A binder for this site had to cover a patch of β-strands rich in valine and tyrosine while also accommodating the polar and charged side chains around it. Burying such a patch pays only if the shapes fit and the polar groups stripped of water find new partners. The target was a bacterial cupin type-2 domain-containing protein, and the binder was a 94-residue miniprotein. All structures and effects described here came from computation, not from experiment.

Target sequence: MPNRPSAVATVQEDNDRVRVTEHRFASGAETTPHVHQWDYVVVPQTDGELLIIEPDGNEVRARLTRGQSYYRQAGVNHNVINVGGGELVFIEVEMKAHPIADKM

Starting binder sequence: SSRRKKMKKWAEALADMFDKGVAKLEKLREKRKKEGDESDEEVEAKFNKLYNVGAKKASKVYLALLEAADDEDIDFSKAFSKALEEFEEEVEKS

This is the structural model for those sequences.
Amino acid sequence: MPNRPSAVATVQEDNDRVRVTEHRFASGAETTPHVHQWDYVVVPQTDGELLIIEPDGNEVRARLTRGQSYYRQAGVNHNVINVGGGELVFIEVEMKAHPIADKM
Amino acid sequence: SSRRKKMKKWAEALADMFDKGVAKLEKLREKRKKEGDESDEEVEAKFNKLYNVGAKKASKVYLALLEAADDEDIDFSKAFSKALEEFEEEVEKS
């Protein structure tokens, strides 16, 4: 039975303003499907390649470049998989002032 | 430990920048709705691009954090105030 390893999430800060989490992916590792409750910034610590699977089955490939951050709005629902050949690490900063409920 | 303290300060400064940016974007979005020229989806896509400008500028500060000696103190508030100013200029160019 094939199993993908799980990404290792390490919470580095969690207060009433932000949650900072390190996500470490062995090759082939996945987050499993999840929904983001707040707007967030992703800060890649490594280069890498992700396969992102949305609930409708849509697949998006994204190339990460160390230090090239990007922003996503709350409400994103996806499974994230490291499809590169090496370890992939990024920091995720969730901003609690911008919850899913504030979207028009 | 020193790096973790800097990371915490960086993350809080980033959140401050986005809190201020959201307030500005909400005002601009209301103005666009009153003008009636763009769909809600078009307005949202434009303003998501502005958030990405902020995130990209945060990368420069983060890379500086990674290169700093452990005893060096980085003024994240000042750096992100400058990034917010540049972010606002990008809005005006669009």

The starting design met the target with two helices. On helix 1, Trp10, Leu14 and Phe18 covered target Val41, Val43, Tyr71, Val93 and Met95, while Asp16 and Asp19 formed salt bridges with target Arg17. On helix 2, Asn52 and Ser59 hydrogen-bonded to the backbone of target Tyr71 and Ser69, respectively. Each mutant was made from the running best, initially this design, and compared with it.

With Leu66Arg, the binder was predicted to bind the target much less tightly. Leu66, on helix 2, had only grazed target Gln45, and the mutant could not be placed on the target reliably. Proximity to target Arg66 might have disfavored another positive charge, but the contacts did not establish a cause.

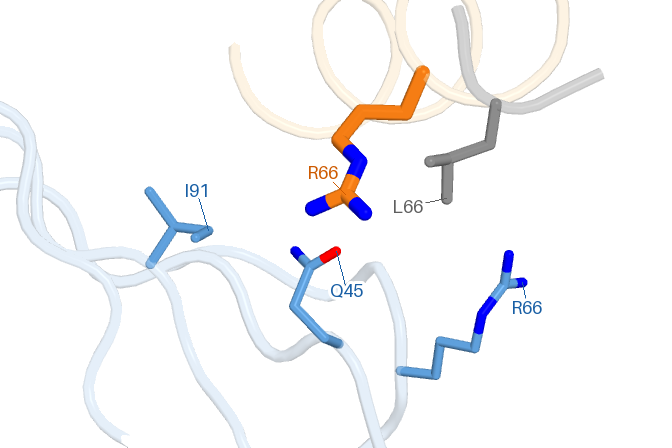
Leu66Arg overlaid on the earlier pose near target Gln45, Arg66 and Ile91, with the old side chain gray, the new one orange and target residues blue. In every panel, a dashed line is a polar contact in that particular model; the text goes by what most predictions agree on, which may be fewer bonds.

Ala15Gly was likely a large setback for predicted binding. Ala15 had made only faint contact with target Arg17 and Val18, yet without its methyl group no dependable binding mode emerged. Glycine makes a backbone more flexible, so it may have loosened helix 1 in the middle of its binding face.

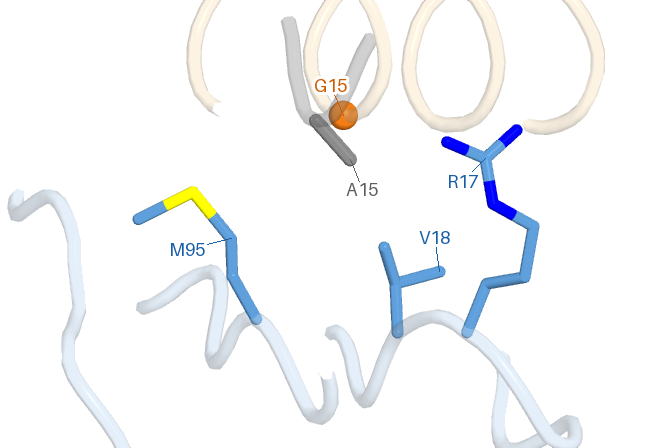
Ala15Gly overlaid on the earlier pose, with target Arg17, Val18 and Met95.

When Phe18Met + Val22Leu + Leu63Phe was made, binding was predicted to be better. On helix 1, Met18 kept target Met95 but gave up the ring's contacts with target Val41 and Tyr71, and Leu22 lay against target His98 as valine had. On helix 2, Phe63 extended beyond target Gly67 to reach target Val43 and Arg66. A flat ring suits the exposed surface around a glycine, although no edit could be credited alone. All three were carried forward.

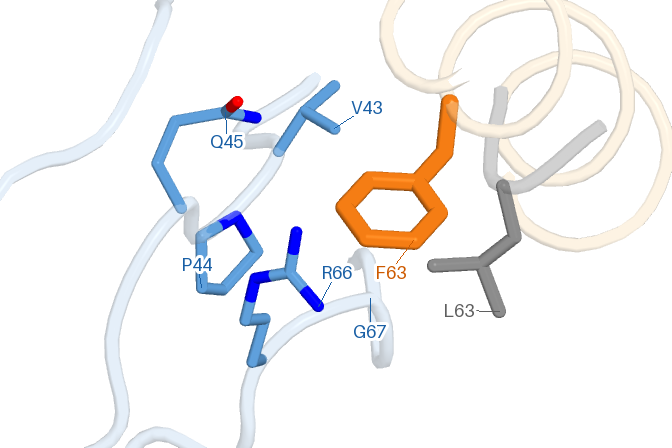
Leu63Phe with target Val43, Pro44, Gln45, Arg66 and Gly67.

With Asp16Ala + Tyr51Gln + Asn52Phe, the binder likely ranked far below the running best in predicted binding. Asp16 had paired with target Arg17, Tyr51 had rested against target Tyr71 and Gln73, and Asn52 had bonded to the backbone of target Tyr71. The edits removed a charge, a ring and a hydrogen-bonding amide from these positions at once, and no credible complex was found.

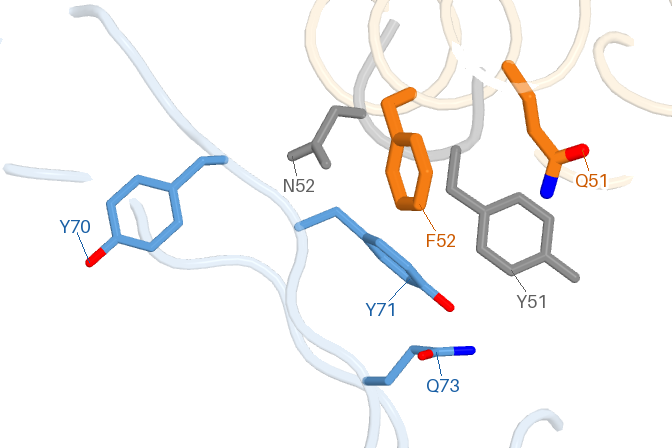
Asn52Phe and Tyr51Gln with target Tyr70, Tyr71 and Gln73.

With Met7Ser + Asn48Thr, the binder appeared in the model to bind less tightly. Position 7 brushed target Gln12 before and after, and position 48, on helix 2, had no lasting contact in either form. Elsewhere, contacts were reshuffled, and binder Glu67 lost its salt bridge to target Arg66. Both new residues are mediocre helix formers, but the local contacts offered little explanation.

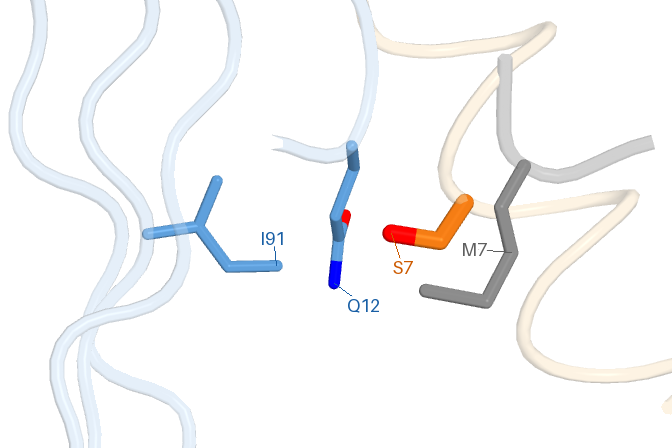
Met7Ser with target Gln12 and Ile91, the old binder overlaid on the new pose.

Leu66Arg, now on the background containing Met18, Leu22 and Phe63, was predicted to be a large setback. The leucine had lightly touched target Gln45 and Ile91, while the arginine mutant again lacked a trustworthy placement. Such faint contacts did not account for so large an effect.

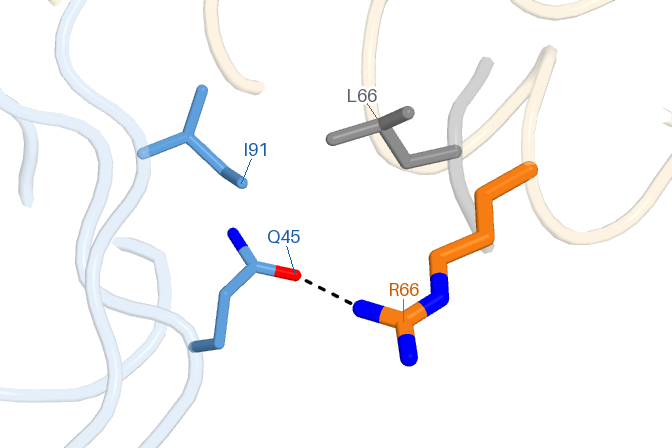
Leu66Arg with target Gln45 and Ile91.

When Leu14Phe + Glu30Lys was made, binding was predicted to be far better. Leu14 had by then only skimmed target Val93 and Met95, whereas Phe14 settled against both and against target Val18. Along the same helix, Met7 engaged target Gln12 and Val20, and Trp10 met target Val93. The larger ring plausibly filled a hydrophobic space that leucine had left partly empty. Position 30 had no persistent target contact, but its charge reversal was not tested separately. Both edits were kept.

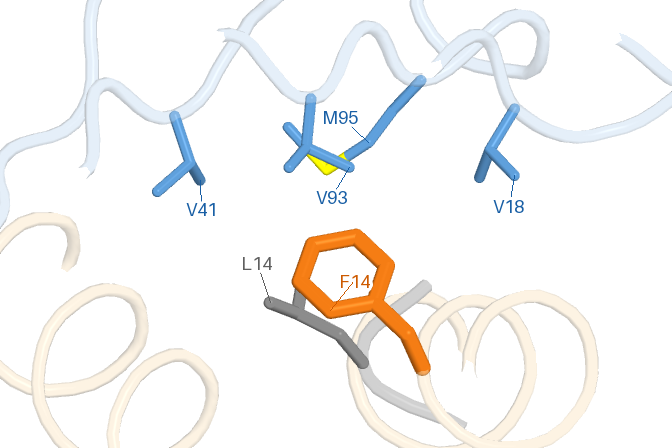
Leu14Phe with target Val18, Val41, Val93 and Met95.

With Lys8Gln + Tyr51Phe + Tyr62Ile, the binder likely fell far below the running best in predicted binding. Gln8 made fuller contact with target Glu13, though without lysine's positive charge, and Phe51 stayed against target Tyr71. Tyr62 had hydrogen-bonded to target Gln12 and covered target Ile91, but the shorter, nonpolar Ile62 met target Val43 instead. The binder moved on the target, and Met18 and Leu22 left target Tyr71. Losing the reach and hydroxyl of Tyr62 may have contributed.

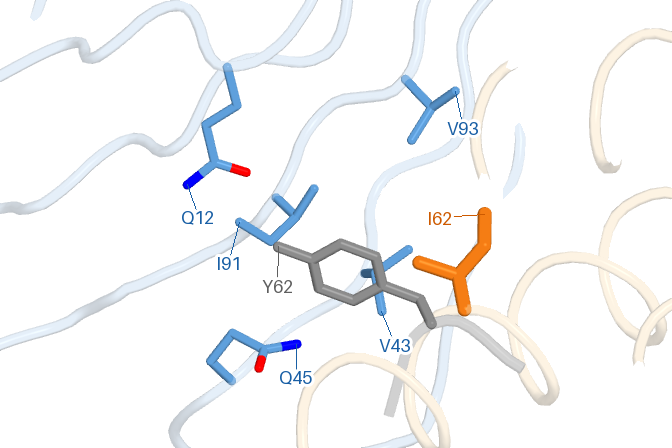
Tyr62Ile with target Gln12, Val43, Gln45, Ile91 and Val93.

With Leu22Met, the binder was predicted to hold the target less tightly. Methionine touched target Tyr71 and His98 just as leucine had, but the neighboring binder Met18 lost its contact with target Tyr71. The compact, branched shape of leucine perhaps fitted better between these rings.

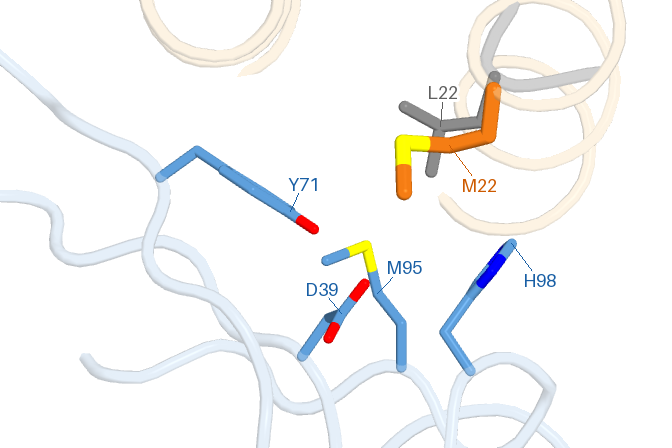
Leu22Met with target Asp39, Tyr71, Met95 and His98.

Phe14Val + Tyr62Asn + Phe63Leu was likely a major setback for modelled binding. Val14 reached only target Val41, abandoning the cluster that phenylalanine had covered. Asn62 traded target Gln12 and Ile91 for hydrogen bonds to target Ser69 and the backbone of target Gly67, and Leu63 retained only target Gly67. The binder also changed position. The new hydrogen bonds apparently could not make up for the lost aromatic surface.

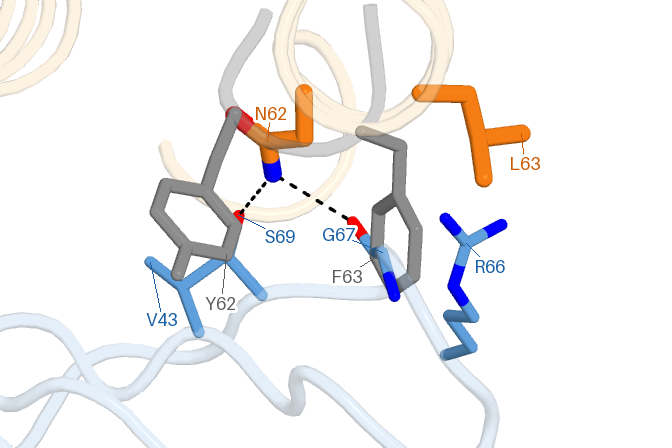
Tyr62Asn and Phe63Leu with target Val43, Arg66, Gly67 and Ser69, the old binder overlaid on the new pose.

When Lys8Arg + Ala15Gly + Ala55Arg was made, binding was expected to be far poorer, and no reliable complex was obtained. Lys8 had only skirted target Glu13, but Ala15 had lain against target Arg17, and Ala55, on helix 2, had nestled among target Val41, Tyr70 and Tyr71. That niche probably had little room for a long, charged side chain. Gly15 had already fared badly alone, however, so Arg55 could not be singled out.

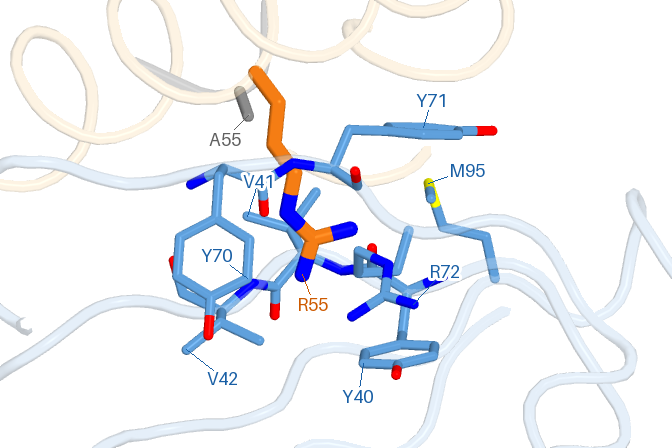
Ala55Arg overlaid on the earlier pose, with target Tyr40, Val41, Val42, Tyr70, Tyr71, Arg72 and Met95.

With Leu66Arg, this time on the background containing Phe14 and Lys30, the binder likely ranked above the running best in predicted binding. Where leucine had grazed target Gln45, arginine hydrogen-bonded to it, a natural role for a long polar side chain at the edge of an interface. Only Phe14 and Lys30 distinguished this mutant from the previous attempt at the same edit. One reading is that arginine could use this partner only once the rest of the binder was firmly seated. The edit was carried forward.

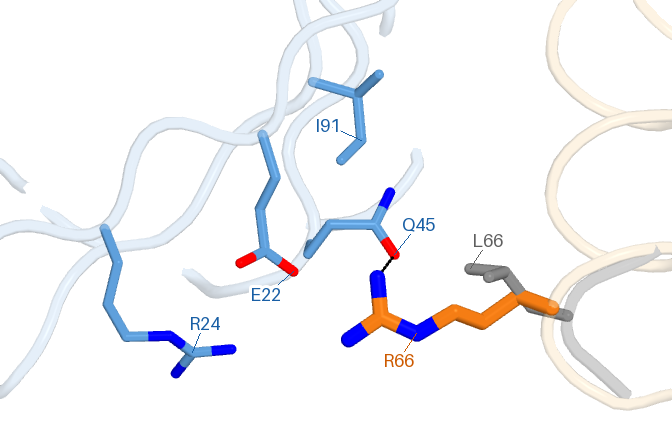
Leu66Arg with target Glu22, Arg24, Gln45 and Ile91.

With Glu12Leu, the binder appeared in the prediction to bind less tightly. Glu12, on helix 1, had sat at the fringe of target Arg17, and leucine merely brushed that residue and target Asn15. The edit may have sacrificed a loose electrostatic attraction while finding no hydrophobic partner in this polar loop.

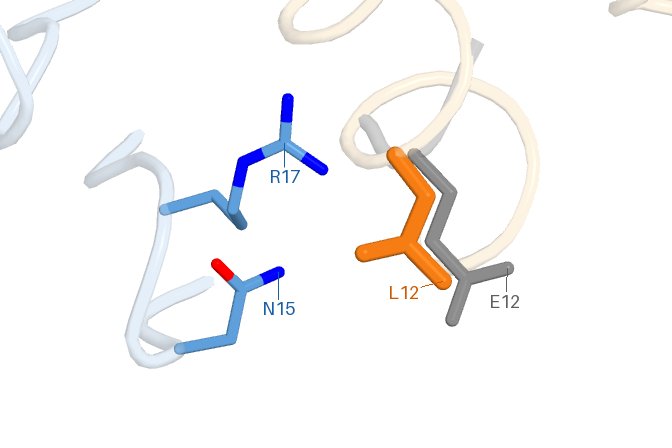
Glu12Leu with target Asn15 and Arg17.

Trp10Tyr + Ser59Gly was predicted to be a large setback. Trp10 had covered target Val93, but the smaller Tyr10 held no stable contact. Ser59 had rested against target Val43 and hydrogen-bonded to target Ser69, both of which glycine scarcely reached. Binder Met7 also came away from target Gln12, Glu13 and Val20. Each helix thus lost a foothold, and either loss could have mattered.

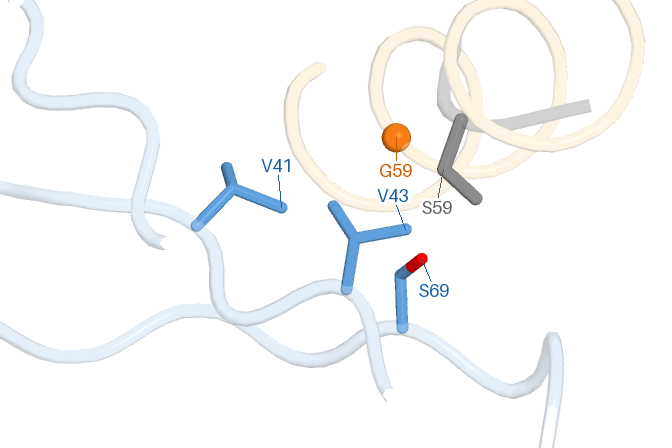
Ser59Gly with target Val41, Val43 and Ser69.

When Glu12Leu + Tyr51Pro + Asn52Gln was made, binding was predicted to be much poorer. Leu12 now leaned on target Glu13, Pro51 still touched target Tyr71, and Gln52 kept the backbone hydrogen bond while losing target Tyr70. Further away, Phe14 lost target Met95, and Met7 lost target Glu13 and Val20. Proline lacks the backbone NH that a helix needs and may have distorted helix 2, adding to the cost already seen for Leu12.

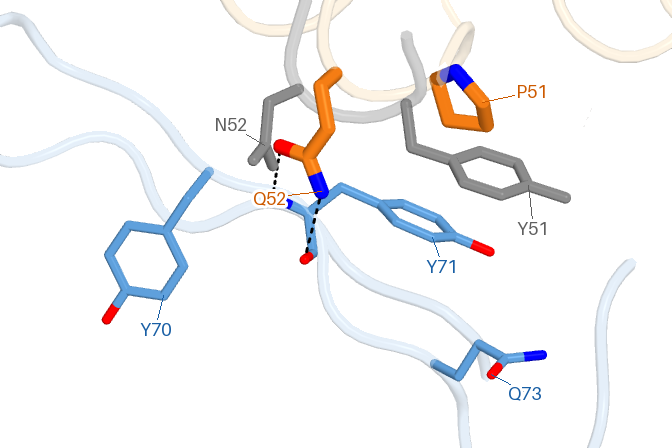
Asn52Gln and Tyr51Pro with target Tyr70, Tyr71 and Gln73.

With Asn52Gln alone, the binder likely ranked below the running best in predicted binding. The hydrogen bond to the backbone of target Tyr71 survived, but the side chain's packing moved from target Tyr70 to Tyr71. Glutamine offers the same amide one methylene further out, which suggested that length mattered here as well as chemistry.

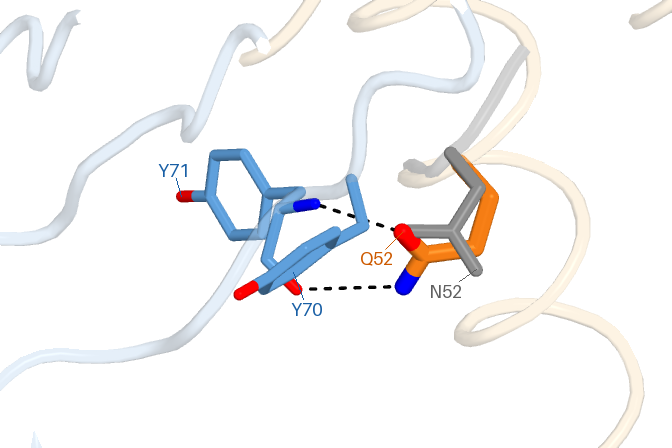
Asn52Gln with target Tyr70 and Tyr71.

With Leu22Tyr + Tyr51Phe + Asn52His, the binder was predicted to bind much less tightly. Tyr22 gained a hydrogen bond to target Asp39 and kept target His98, but both it and Met18 lost target Tyr71. Phe51 and His52 preserved their predecessors' contacts, including the backbone hydrogen bond. The poorer coverage of target Tyr71 was a possible cause, though the edits were not separated.

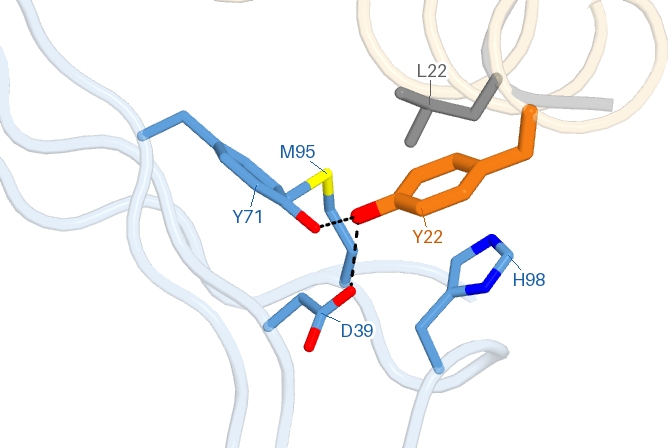
Leu22Tyr with target Asp39, Tyr71, Met95 and His98.

Tyr51Pro + Asn52Gln was likely a severe setback for predicted binding. The original pair had gripped target Tyr70 and Tyr71, whereas this mutant had no convincing docked arrangement. Since Gln52 alone had cost less, the proline probably did the additional damage, by removing the ring, disturbing the helix or both.

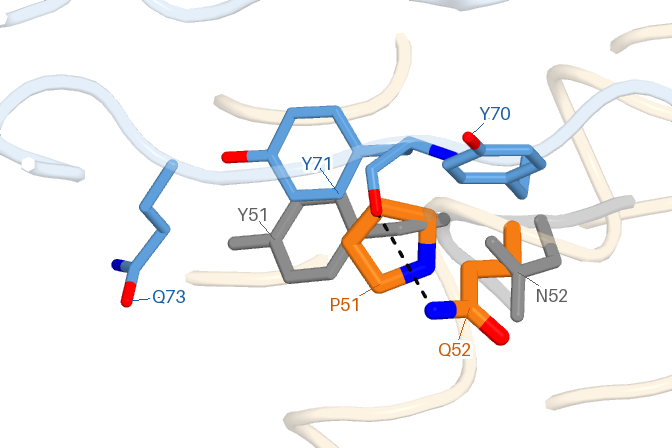
Asn52Gln and Tyr51Pro with target Tyr70, Tyr71 and Gln73.

When Leu22Ile was made, binding was expected to be far poorer. Isoleucine still contacted target Tyr71 and His98, but binder Tyr62 lost its hydrogen bond to target Gln12, Met7 left target Glu13, and binder Glu12 drew near that like-charged residue. Branching next to the backbone may have altered how helix 1 sat, although the local contacts did not explain the size of the drop.

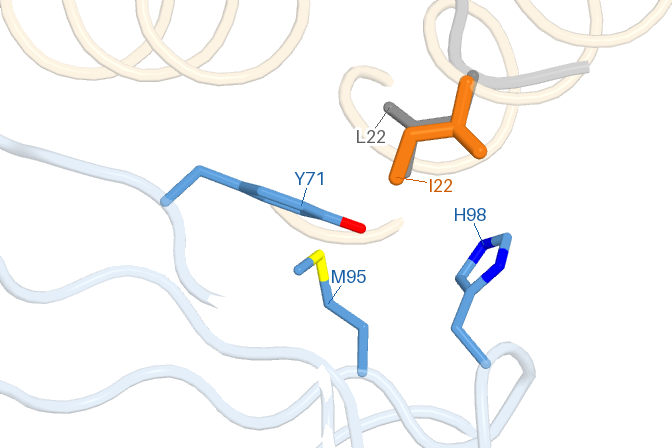
Leu22Ile with target Tyr71, Met95 and His98.

The best design overall carried Leu14Phe + Phe18Met + Val22Leu + Glu30Lys + Leu63Phe + Leu66Arg. It was predicted to bind far better than the starting design, and its interface was modelled with confidence.

Final binder sequence: SSRRKKMKKWAEAFADMMDKGLAKLEKLRKKRKKEGDESDEEVEAKFNKLYNVGAKKASKVYFALREAADDEDIDFSKAFSKALEEFEEEVEKS

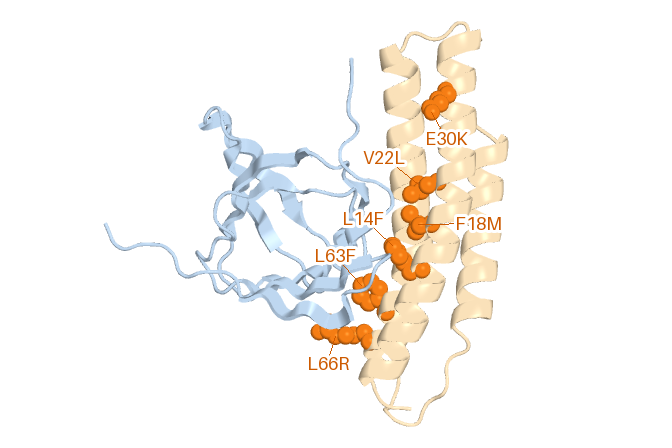
The final complex, with the target pale blue, the binder pale orange and the side chains that differ from the start as orange spheres.

Taken together, the predictions favored broad hydrophobic coverage of the target's strands. On helix 1, that meant Phe14 over target Val18, Val41, Val93 and Met95, with Trp10 and Met7 extending the surface and Met18 and Leu22 meeting target Tyr71. On helix 2, it meant Tyr51 against target Tyr71, Tyr62 reaching target Gln12 and Ile91, and Phe63 spanning target Val43 and Gly67. Several of these preferences rested on combined edits. Single edits showed that leucine was favored over methionine and isoleucine at position 22.

Between the large side chains, the predictions favored small ones: alanine at 15 and 55, Ser59 bonding to target Ser69, and the short amide of Asn52 bonding to the backbone of target Tyr71. At the rim, the best design kept acidic Glu12, Asp16 and Asp19 near target Arg17 and Glu67 opposite target Arg66. Binder Arg66 was favored as a partner for target Gln45, but only with Phe14 and Lys30 in place.

The predictions argued against glycine or proline in the binding helices, smaller replacements for the aromatic side chains at 10, 14, 62 and 63, a bulky charge at 55 and leucine at the polar position 12. A new hydrogen bond did not rescue mutants that gave up this packing.